Target, a bacterial cytoplasmic protein (possibly one domain of it): MSIHIIPVNKLSAKALQGVIEEFISRNGTDYGAVEASLETMFRQVKSKLKDGSVVLVFDDETETTNIFLADDPILKKLR

Starting antibody Fv, with heavy (HC) and light (LC) chains each numbered sequentially: VH: EVQLVQSGAEVKKPGESLKISCKGSGYTFTDYDIGWVRQMPGKGLEWMGFIQPFDDITNYAPSFQGQVTISADKSISTAYLQWSSLKASDTAMYYCAREEEHDVYTYMDSWGQGTLVTVSS VL: DIQMTQSPSSLSASVGDRVTITCRASQSIYSYLAWYQQKPGKAPKLLIYAASSLESGVPSRFSGSGSGTDFTLTISSLQPEDFATYYCQQFLITPYTFGQGTKVEIK

Predicted complex (target, then binder):
């Protein structure tokens, strides 16, 4: 498995929106999002991308892009 | 036309509190981050942080974390920068700017006129 | 934090001169760079975003180039209104740091 952290500019704005929305869809209940709007959660993820607390990760084998916490154990493999 | 209008110049003493404002017009205020920039006399520009007015999400440069508070009142399209206890070293020009995005790139496309804060005994 | 280093800190030039200002990032910022012009007593004004994209209303004598760590702002033929201080700013990751500025003065 080969994964890479990639900069946001490797995605179009539309592709970035899709990756963020997919991440929210998988993790909505984990954010305590009963009262939070989709737009609120989207903006929170964008803010975390801006400060680097989450990162975009491209998987060469699946050719998919996903969002991970910057300290996620899976990212230790990039060393 | 996008405009950011800042509150007027301030002359303060050390230890006093201060809240300066930045009112946006000509666009949907909650769609854009508002950044704050300090310029000390004769010095360059320093990015202090931003606020996303939609949900009050803030981000501070490390050197300003805990030193100032960035806030917004979206009902009147206004962002704020405030100090609980001013120091003489807070003497500077303070700008607000709209952080626009085109594609995935961010930049400060519209700037307020600046608020001069002078702190002296 | 990403440090932005501008060169030179100041320069003297005559009207009509070609002026080149450089900005270097401490790590790759890809094309996440903007250039600003600031005249005394005035707010900064955006010139260039995304390293090379000219902001609307900015004269075509201004151009930006570079990617990665090394960036250049060029004024092809300096005009009287171009005497100012110029700043780069990176937007890859917060804090969105500025370069220290380059002052362009009359020779």
């Amino acid at each position: 498995m080969s994964i890479h952290i990639i900069p946001v500019n490797k995605l179009s704005a539309k592709a970035l929106q899709g990756v963020i929305e997919e991440f929210i869809s998988r993790n909505g209940t984990d954010y305590g999002a009963v009262e939070a709007s989709l737009e609120t959660m989207f903006r929170q993820v964008k803010s975390k991308l801006k400060d680097g607390s989450v990162v975009l990760v491209f998987d060469d084998e699946t050719e998919t892009t996903n969002i991970f916490l910057a300290d996620d154990p899976i990212l230790k493999k990039l060393r | 036309e996008v405009q950011l209008v800042q509150s007027g110049a301030e002359v303060k003493k050390p230890g006093e509190s201060l809240k300066i404002s930045c009112k946006g017009s000509g666009y949907t205020f909650t769609d854009y981050d508002i950044g704050w920039v300090r310029q000390m006399p004769g010095k360059g520009l320093e990015w202090m942080g931003f606020i996303q007015p939609f949900d009050d999400i803030t981000n501070y440069a490390p050197s300003f974390q805990g030193q100032v508070t960035i806030s917004a009142d979206k009902s009147i399209s206004t962002a704020y920068l405030q100090w609980s206890s001013l120091k003489a070293s807070d003497t500077a020009m303070y700008y607000c700017a709209r952080e626009e995005e085109h594609d995935v790139y961010t930049y400060m496309d519209s700037w307020g006129q600046g608020t001069l804060v002078t702190v002296s005994s | 934090d990403i440090q932005m280093t501008q060169s030179p800190s100041s320069l003297s030039a005559s009207v009509g001169d070609r002026v080149t200002i450089t900005c270097r990032a401490s790590q790759s910022i890809y094309s996440y760079l903007a250039w600003y012009q600031q005249k005394p007593g005035k707010a900064p004004k955006l010139l260039i975003y995304a390293a090379s994209s000219l902001e609307s209303g900015v004269p075509s004598r201004f151009s930006g180039s570079g990617s990665g760590t090394d960036f250049t702002l060029t004024i092809s033929s300096l005009q009287p209104e171009d005497f100012a201080t110029y700043y780069c700013q990176q937007f890859l990751i917060t804090p969105y740091t500025f370069g220290q500025g380059t002052k362009v003065e009359i020779k």

All structures and binding outcomes here are computed predictions, not measurements.

## Step 1: CDR-H1

HC D33Y replaces an aspartate that forms a salt bridge with target K50. The predicted verdict is improved binding, so this becomes the parent sequence.

The tyrosine hydrogen-bonds to K50 and packs against it, probably using the lysine's hydrocarbon stem as well as its tip. HC D55 gains a salt bridge to target R43 and HC V104 reaches target K46 and L49, although some contacts go, including HC E101's salt bridge to K50.

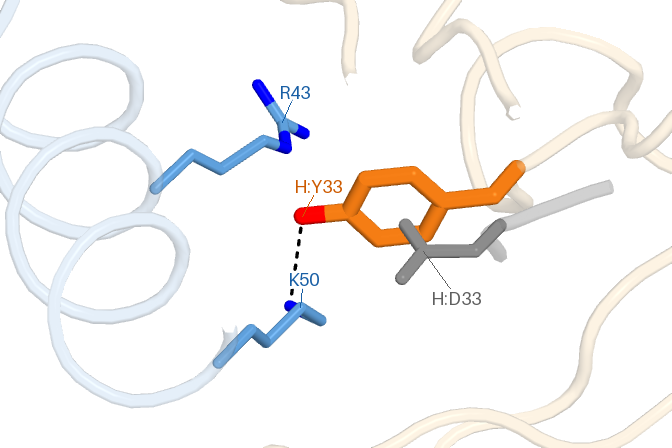
HC D33Y beside target R43 and K50, with the old side chain gray, the new one orange and target residues blue. In every panel, a dashed line is a polar contact in that particular model; the discussion ignores those that don't recur across predictions.

## Step 2: CDR-H3

HC E100Y changes a residue with no steady target contact. In simulations, the variant binds far less favorably than the parent sequence and is dropped.

No reliable pose emerges. The contacts don't explain this, though an effect on loop shape is possible.

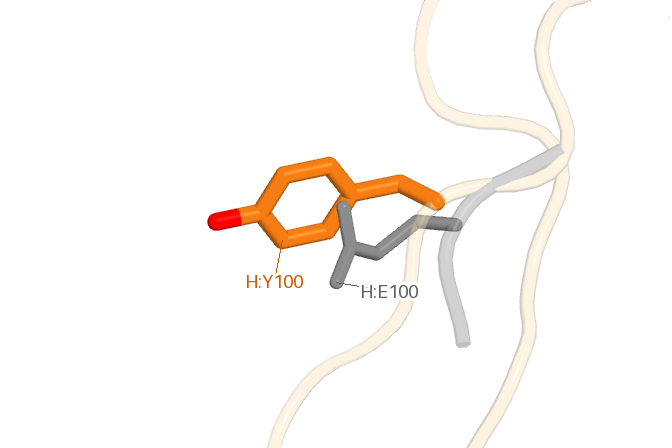
HC E100Y overlaid on the parent pose, with no target residue close enough to draw.

## Step 3: CDR-H3 and CDR-L1

Next is HC Y105L + HC T106I + LC Y32F. HC Y105 packs against target V8 and K50, HC T106 grazes K50, and LC Y32 hydrogen-bonds to the target N9 backbone. With these installed, the Fv is predicted to be a far inferior binder.

Its placement becomes uncertain. All three mutations remove a hydroxyl, and the one on LC Y32 may matter for holding N9, but no mutation is isolated.

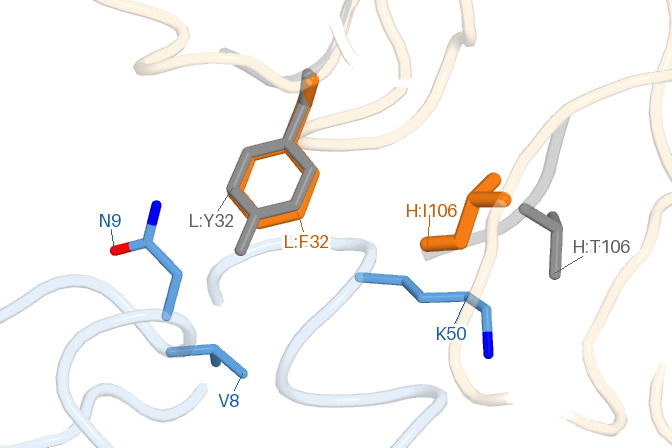
LC Y32F and HC T106I on the parent pose, near target V8, N9 and K50.

## Step 4: CDR-H1 and CDR-L3

In HC Y33L + LC I93G + LC T94S, all three original residues meet target K50: HC Y33 by hydrogen bonding and packing, LC T94 by packing and a backbone-to-backbone hydrogen bond, and LC I93 only lightly, as it does target D51. The computed verdict is sharply reduced binding.

The model finds no convincing complex. Shrinking three side chains plausibly leaves K50 poorly enclosed.

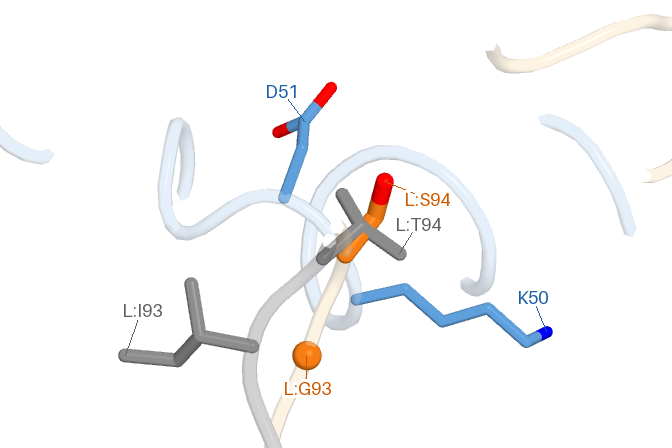
LC T94S and LC I93G on the parent pose, with target K50 and D51.

## Step 5: The heavy-chain loops

HC Y33E + HC D55L + HC V104I alters the tyrosine at target K50, the aspartate at target T40 and R43, and a valine that packs against target V8, K46 and L49 while making a backbone hydrogen bond with K50. The simulated variant binds much less favorably than the parent sequence.

No dependable pose results. Losing the ring, losing the R43 salt bridge or crowding the valine's site could each contribute.

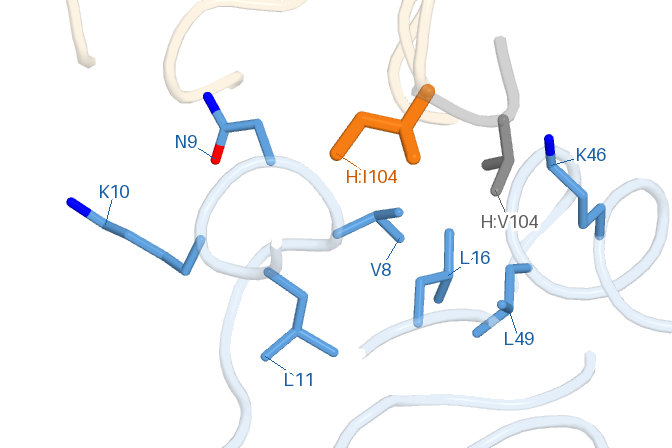
HC V104I among target residues including V8, L16, K46 and L49.

## Step 6: CDR-H2

HC D55E lengthens the acid that rests on target T40 and pairs with R43. With it installed, the Fv is expected to be an inferior binder.

The docking is unreliable even though the charge is kept, which suggests that the carboxylate's reach matters.

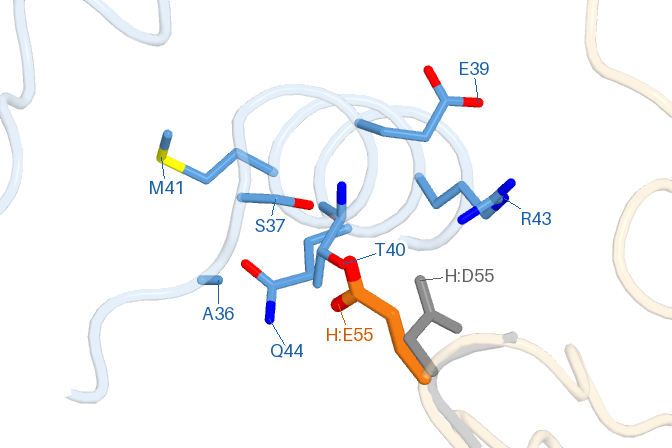
HC D55E on the parent pose, near target E39, T40, R43 and Q44.

## Step 7: CDR-H3

HC Y105E swaps out the ring lying against target V8 and K50. The predicted verdict is greatly reduced binding.

The complex has no well-defined arrangement. Despite the nearby lysines, a charge may be costly beside hydrophobic V8.

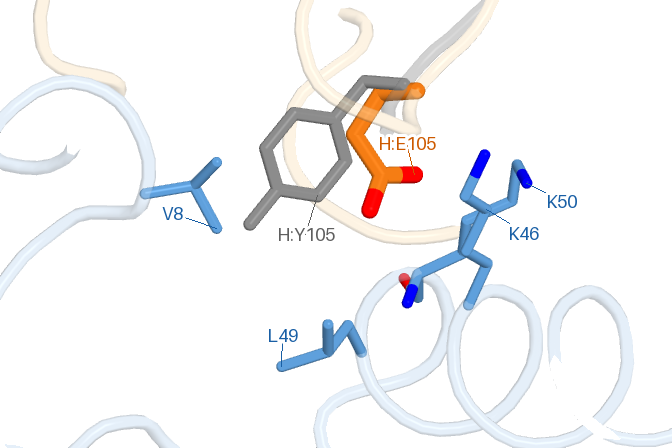
HC Y105E on the parent pose, with target V8, K46, L49 and K50.

## Step 8: CDR-H1 and CDR-H3

In HC D31S + HC E101L + HC V104P, the aspartate has no steady contact, the glutamate pairs with target K46, and the valine meets target V8, K46, L49 and K50. In simulations, this variant binds far less favorably than the parent sequence.

It cannot be placed confidently. Leucine cannot form the salt bridge, and proline lacks a backbone NH and constrains the loop, so either could be responsible.

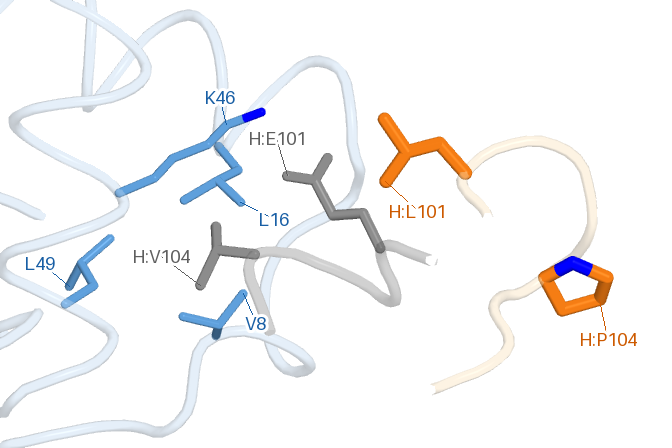
HC V104P and HC E101L on the parent pose, near target V8, L16, K46 and L49.

## Step 9: CDR-H2, CDR-H3 and CDR-L3

HC N59M + HC D103Q + LC I93K starts from modest contacts. HC N59 brushes target D51, HC D103 packs against target V8, and LC I93 grazes target K50 and D51. With these installed, the Fv is predicted to be a superior binder, and it becomes the parent sequence.

HC M59 lies across target S47, K50 and D51, HC Q103 meets target N9, and LC K93 rests on D51. Methionine's wider coverage is a plausible benefit, as is lysine near an acid, but credit belongs to the set.

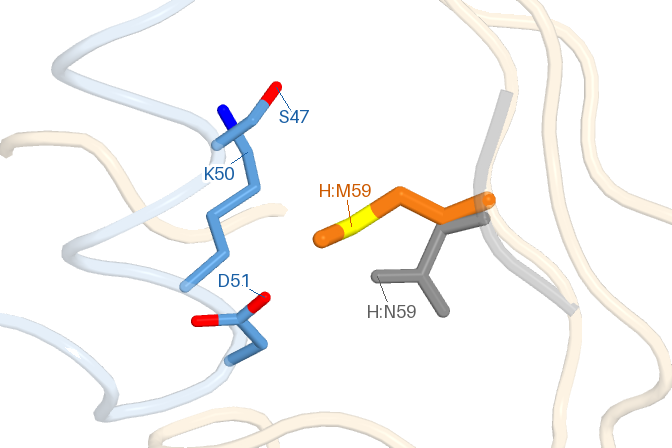
HC N59M with target S47, K50 and D51.

## Step 10: CDR-H1 and CDR-H2

HC Y33L + HC Q52R + HC M59N changes the hydrogen-bond partner of target K50, a glutamine against target R43, and the methionine spanning target S47, K50 and D51. The modelled verdict is much weaker binding.

No trustworthy pose remains. The new arginine may repel R43, while the other two mutations probably strip packing from around K50.

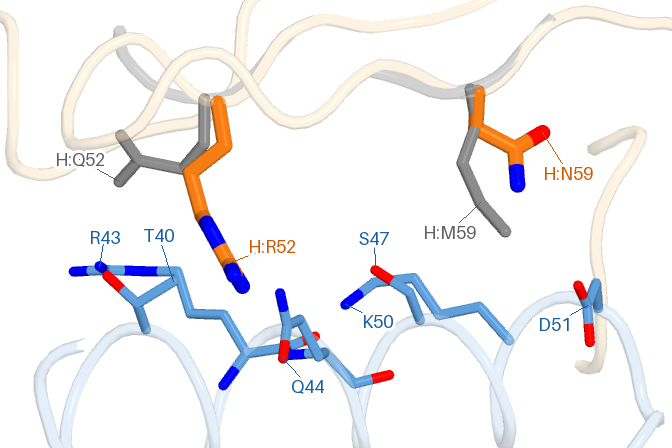
HC Q52R and HC M59N on the parent pose, near target R43, S47, K50 and D51.

## Step 11: CDR-H3 and CDR-L3

In HC E100Y + HC Y105Q + LC F91Y, only HC Y105 starts with steady contacts, to target V8 and K50. In simulations, the variant binds far more favorably than the parent sequence and takes its place.

Neither new tyrosine holds a target contact, and HC Q105 just skims V8. Elsewhere, HC E101 regains its salt bridge to K50, HC Q103 shifts from target N9 to V8, and HC Y33 packs against target R43 as HC F54 leaves it. An indirect reshaping of the loops seems likely. HC E100Y alone was strongly unfavorable in step 2, so its effect may depend on the surrounding sequence.

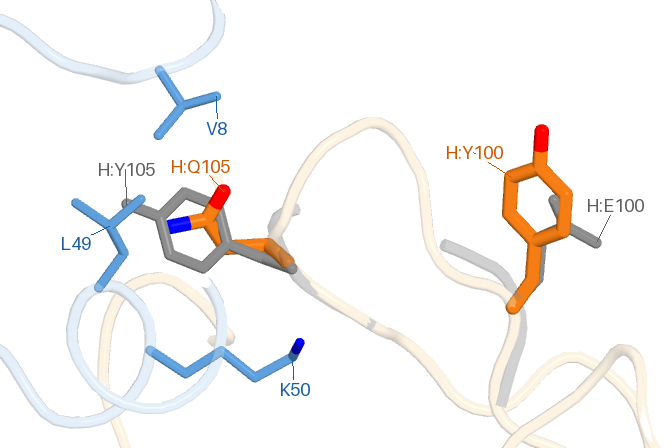
HC Y105Q and HC E100Y, with target V8, L49 and K50.

## Step 12: CDR-L1 and CDR-L3

LC Y30E + LC Y32R + LC L92E replaces a ring on target P7, a ring that packs against target N9 and hydrogen-bonds to its backbone, and a leucine grazing target K50. With these installed, the Fv is expected to be a far inferior binder.

LC E30 still meets P7 and LC E92 still grazes K50, but LC R32 only brushes N9, and HC V104 loses target K46. Charged side chains seem to be poor substitutes for tyrosines on this uncharged patch.

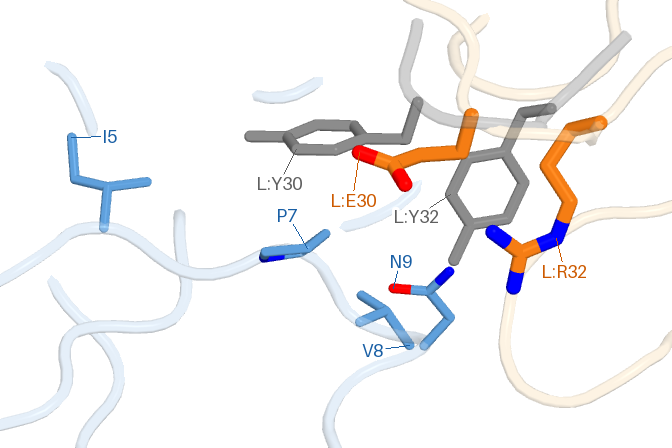
LC Y32R and LC Y30E beside target I5, P7, V8 and N9.

## Step 13: CDR-H1 and CDR-H3

HC Y33D + HC Q103D + HC V104P involves three well-connected residues. HC Y33 contacts target R43 and K50. HC Q103 packs against target V8 and L16, and makes backbone-involving hydrogen bonds with target L11 and K46. HC V104 meets target V8, K46, L49 and K50. The computed verdict is severely reduced binding.

The binding mode is unresolved. Undoing step 1 probably costs something, and the shorter aspartate and rigid proline may disrupt the CDR-H3 hydrogen bonds.

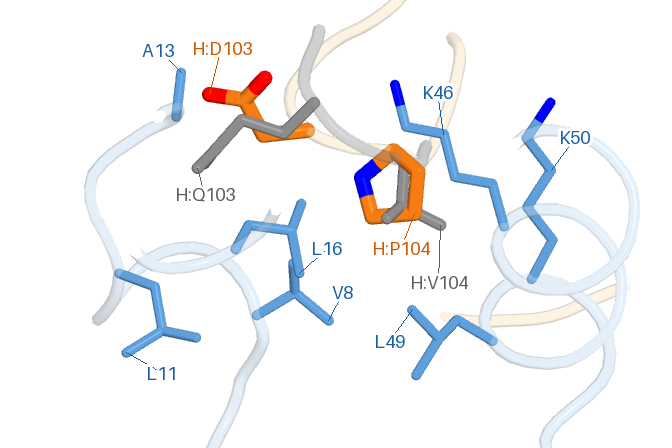
HC V104P and HC Q103D among target V8, L11, L16, K46, L49 and K50.

## Step 14: CDR-H3, CDR-L1 and CDR-L3

HC V104M + LC Y30V + LC L92W changes the valine among target V8, K46, L49 and K50, the ring on target P7, and the leucine grazing K50. The simulated variant binds much less favorably than the parent sequence.

No clear pose is found. Methionine and tryptophan may overfill their sites, while valine may cover P7 poorly.

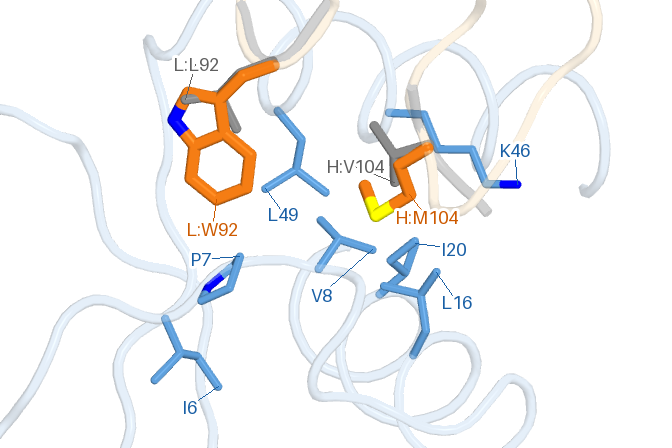
HC V104M and LC L92W on the parent pose, near target P7, V8, L16, K46 and L49.

## Step 15: CDR-H2

HC F50R replaces a ring packed against target K50. With it installed, the Fv is predicted to be a far inferior binder.

The model cannot settle on a complex. Arginine likely trades aromatic packing for repulsion from the lysine.

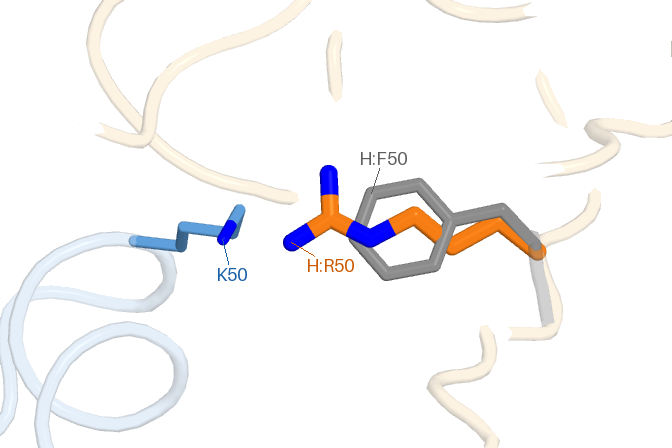
HC F50R on the parent pose, beside target K50.

## Step 16: CDR-L3

LC Y96R changes a tyrosine that only lightly touches target K50. The predicted verdict is sharply reduced binding.

Again the pose is uncertain. Positive charge near K50 is a likely cause, though this position may also support HC and LC pairing.

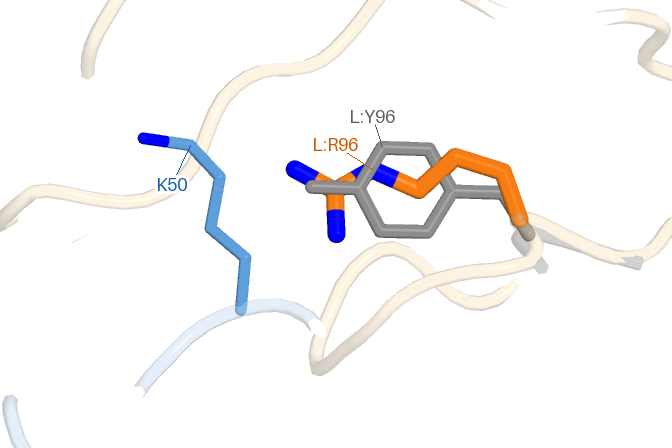
LC Y96R on the parent pose, beside target K50.

## Step 17: CDR-H2

HC D55Y replaces the aspartate that packs against target T40 and R43, hydrogen-bonding to the first and forming a salt bridge with the second. In simulations, the variant binds far less favorably than the parent sequence.

No credible placement emerges. Together with the glutamate and leucine variants, this suggests the site needs both short reach and negative charge.

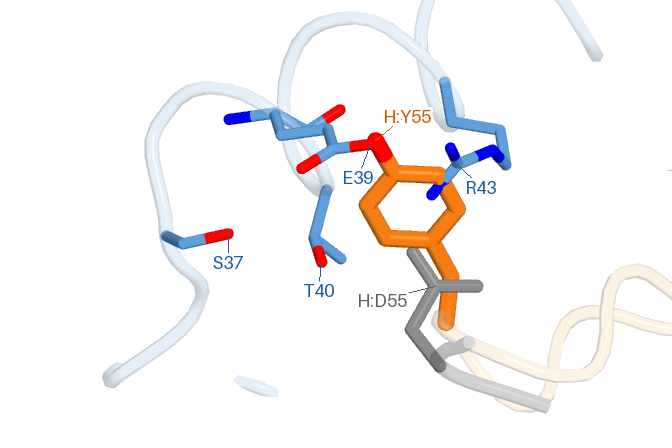
HC D55Y on the parent pose, near target S37, E39, T40 and R43.

## What the predictions favor

The best design comes from step 11 and carries HC D33Y + HC N59M + HC E100Y + HC D103Q + HC Y105Q + LC F91Y + LC I93K. It has a confidently modelled interface and is predicted to bind far better than the start.

Final sequence: VH: EVQLVQSGAEVKKPGESLKISCKGSGYTFTDYYIGWVRQMPGKGLEWMGFIQPFDDITMYAPSFQGQVTISADKSISTAYLQWSSLKASDTAMYYCAREYEHQVQTYMDSWGQGTLVTVSS VL: DIQMTQSPSSLSASVGDRVTITCRASQSIYSYLAWYQQKPGKAPKLLIYAASSLESGVPSRFSGSGSGTDFTLTISSLQPEDFATYYCQQYLKTPYTFGQGTKVEIK

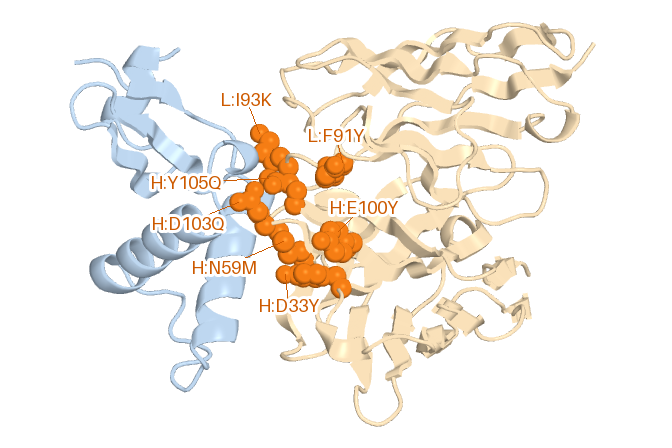
The whole final complex, with the target pale blue, the binder pale orange and mutated side chains as orange spheres.

The predictions favor enclosing target K50 with aromatic side chains at HC 33 and HC 50, a methionine at HC 59, and backbone hydrogen bonds from HC V104 and LC T94. Tyrosine at HC 33 is the only gain traced to a single mutation. Acids work in specific places: a short aspartate at HC 55 for target T40 and R43, and a glutamate at HC 101 for target K46 and K50.

The hydrophobic patch around target V8, L16 and L49 appears to suit a neutral glutamine at HC 103 and a compact valine at HC 104, while target P7 and N9 favor tyrosines at LC 30 and LC 32. These preferences are less certain because they come from combined mutations.

Avoid arginine beside target K50, a longer side chain at HC 55, and an acid at HC 105. Judge HC 100 together with its neighbors, since a residue with no target contact can still change predicted binding greatly.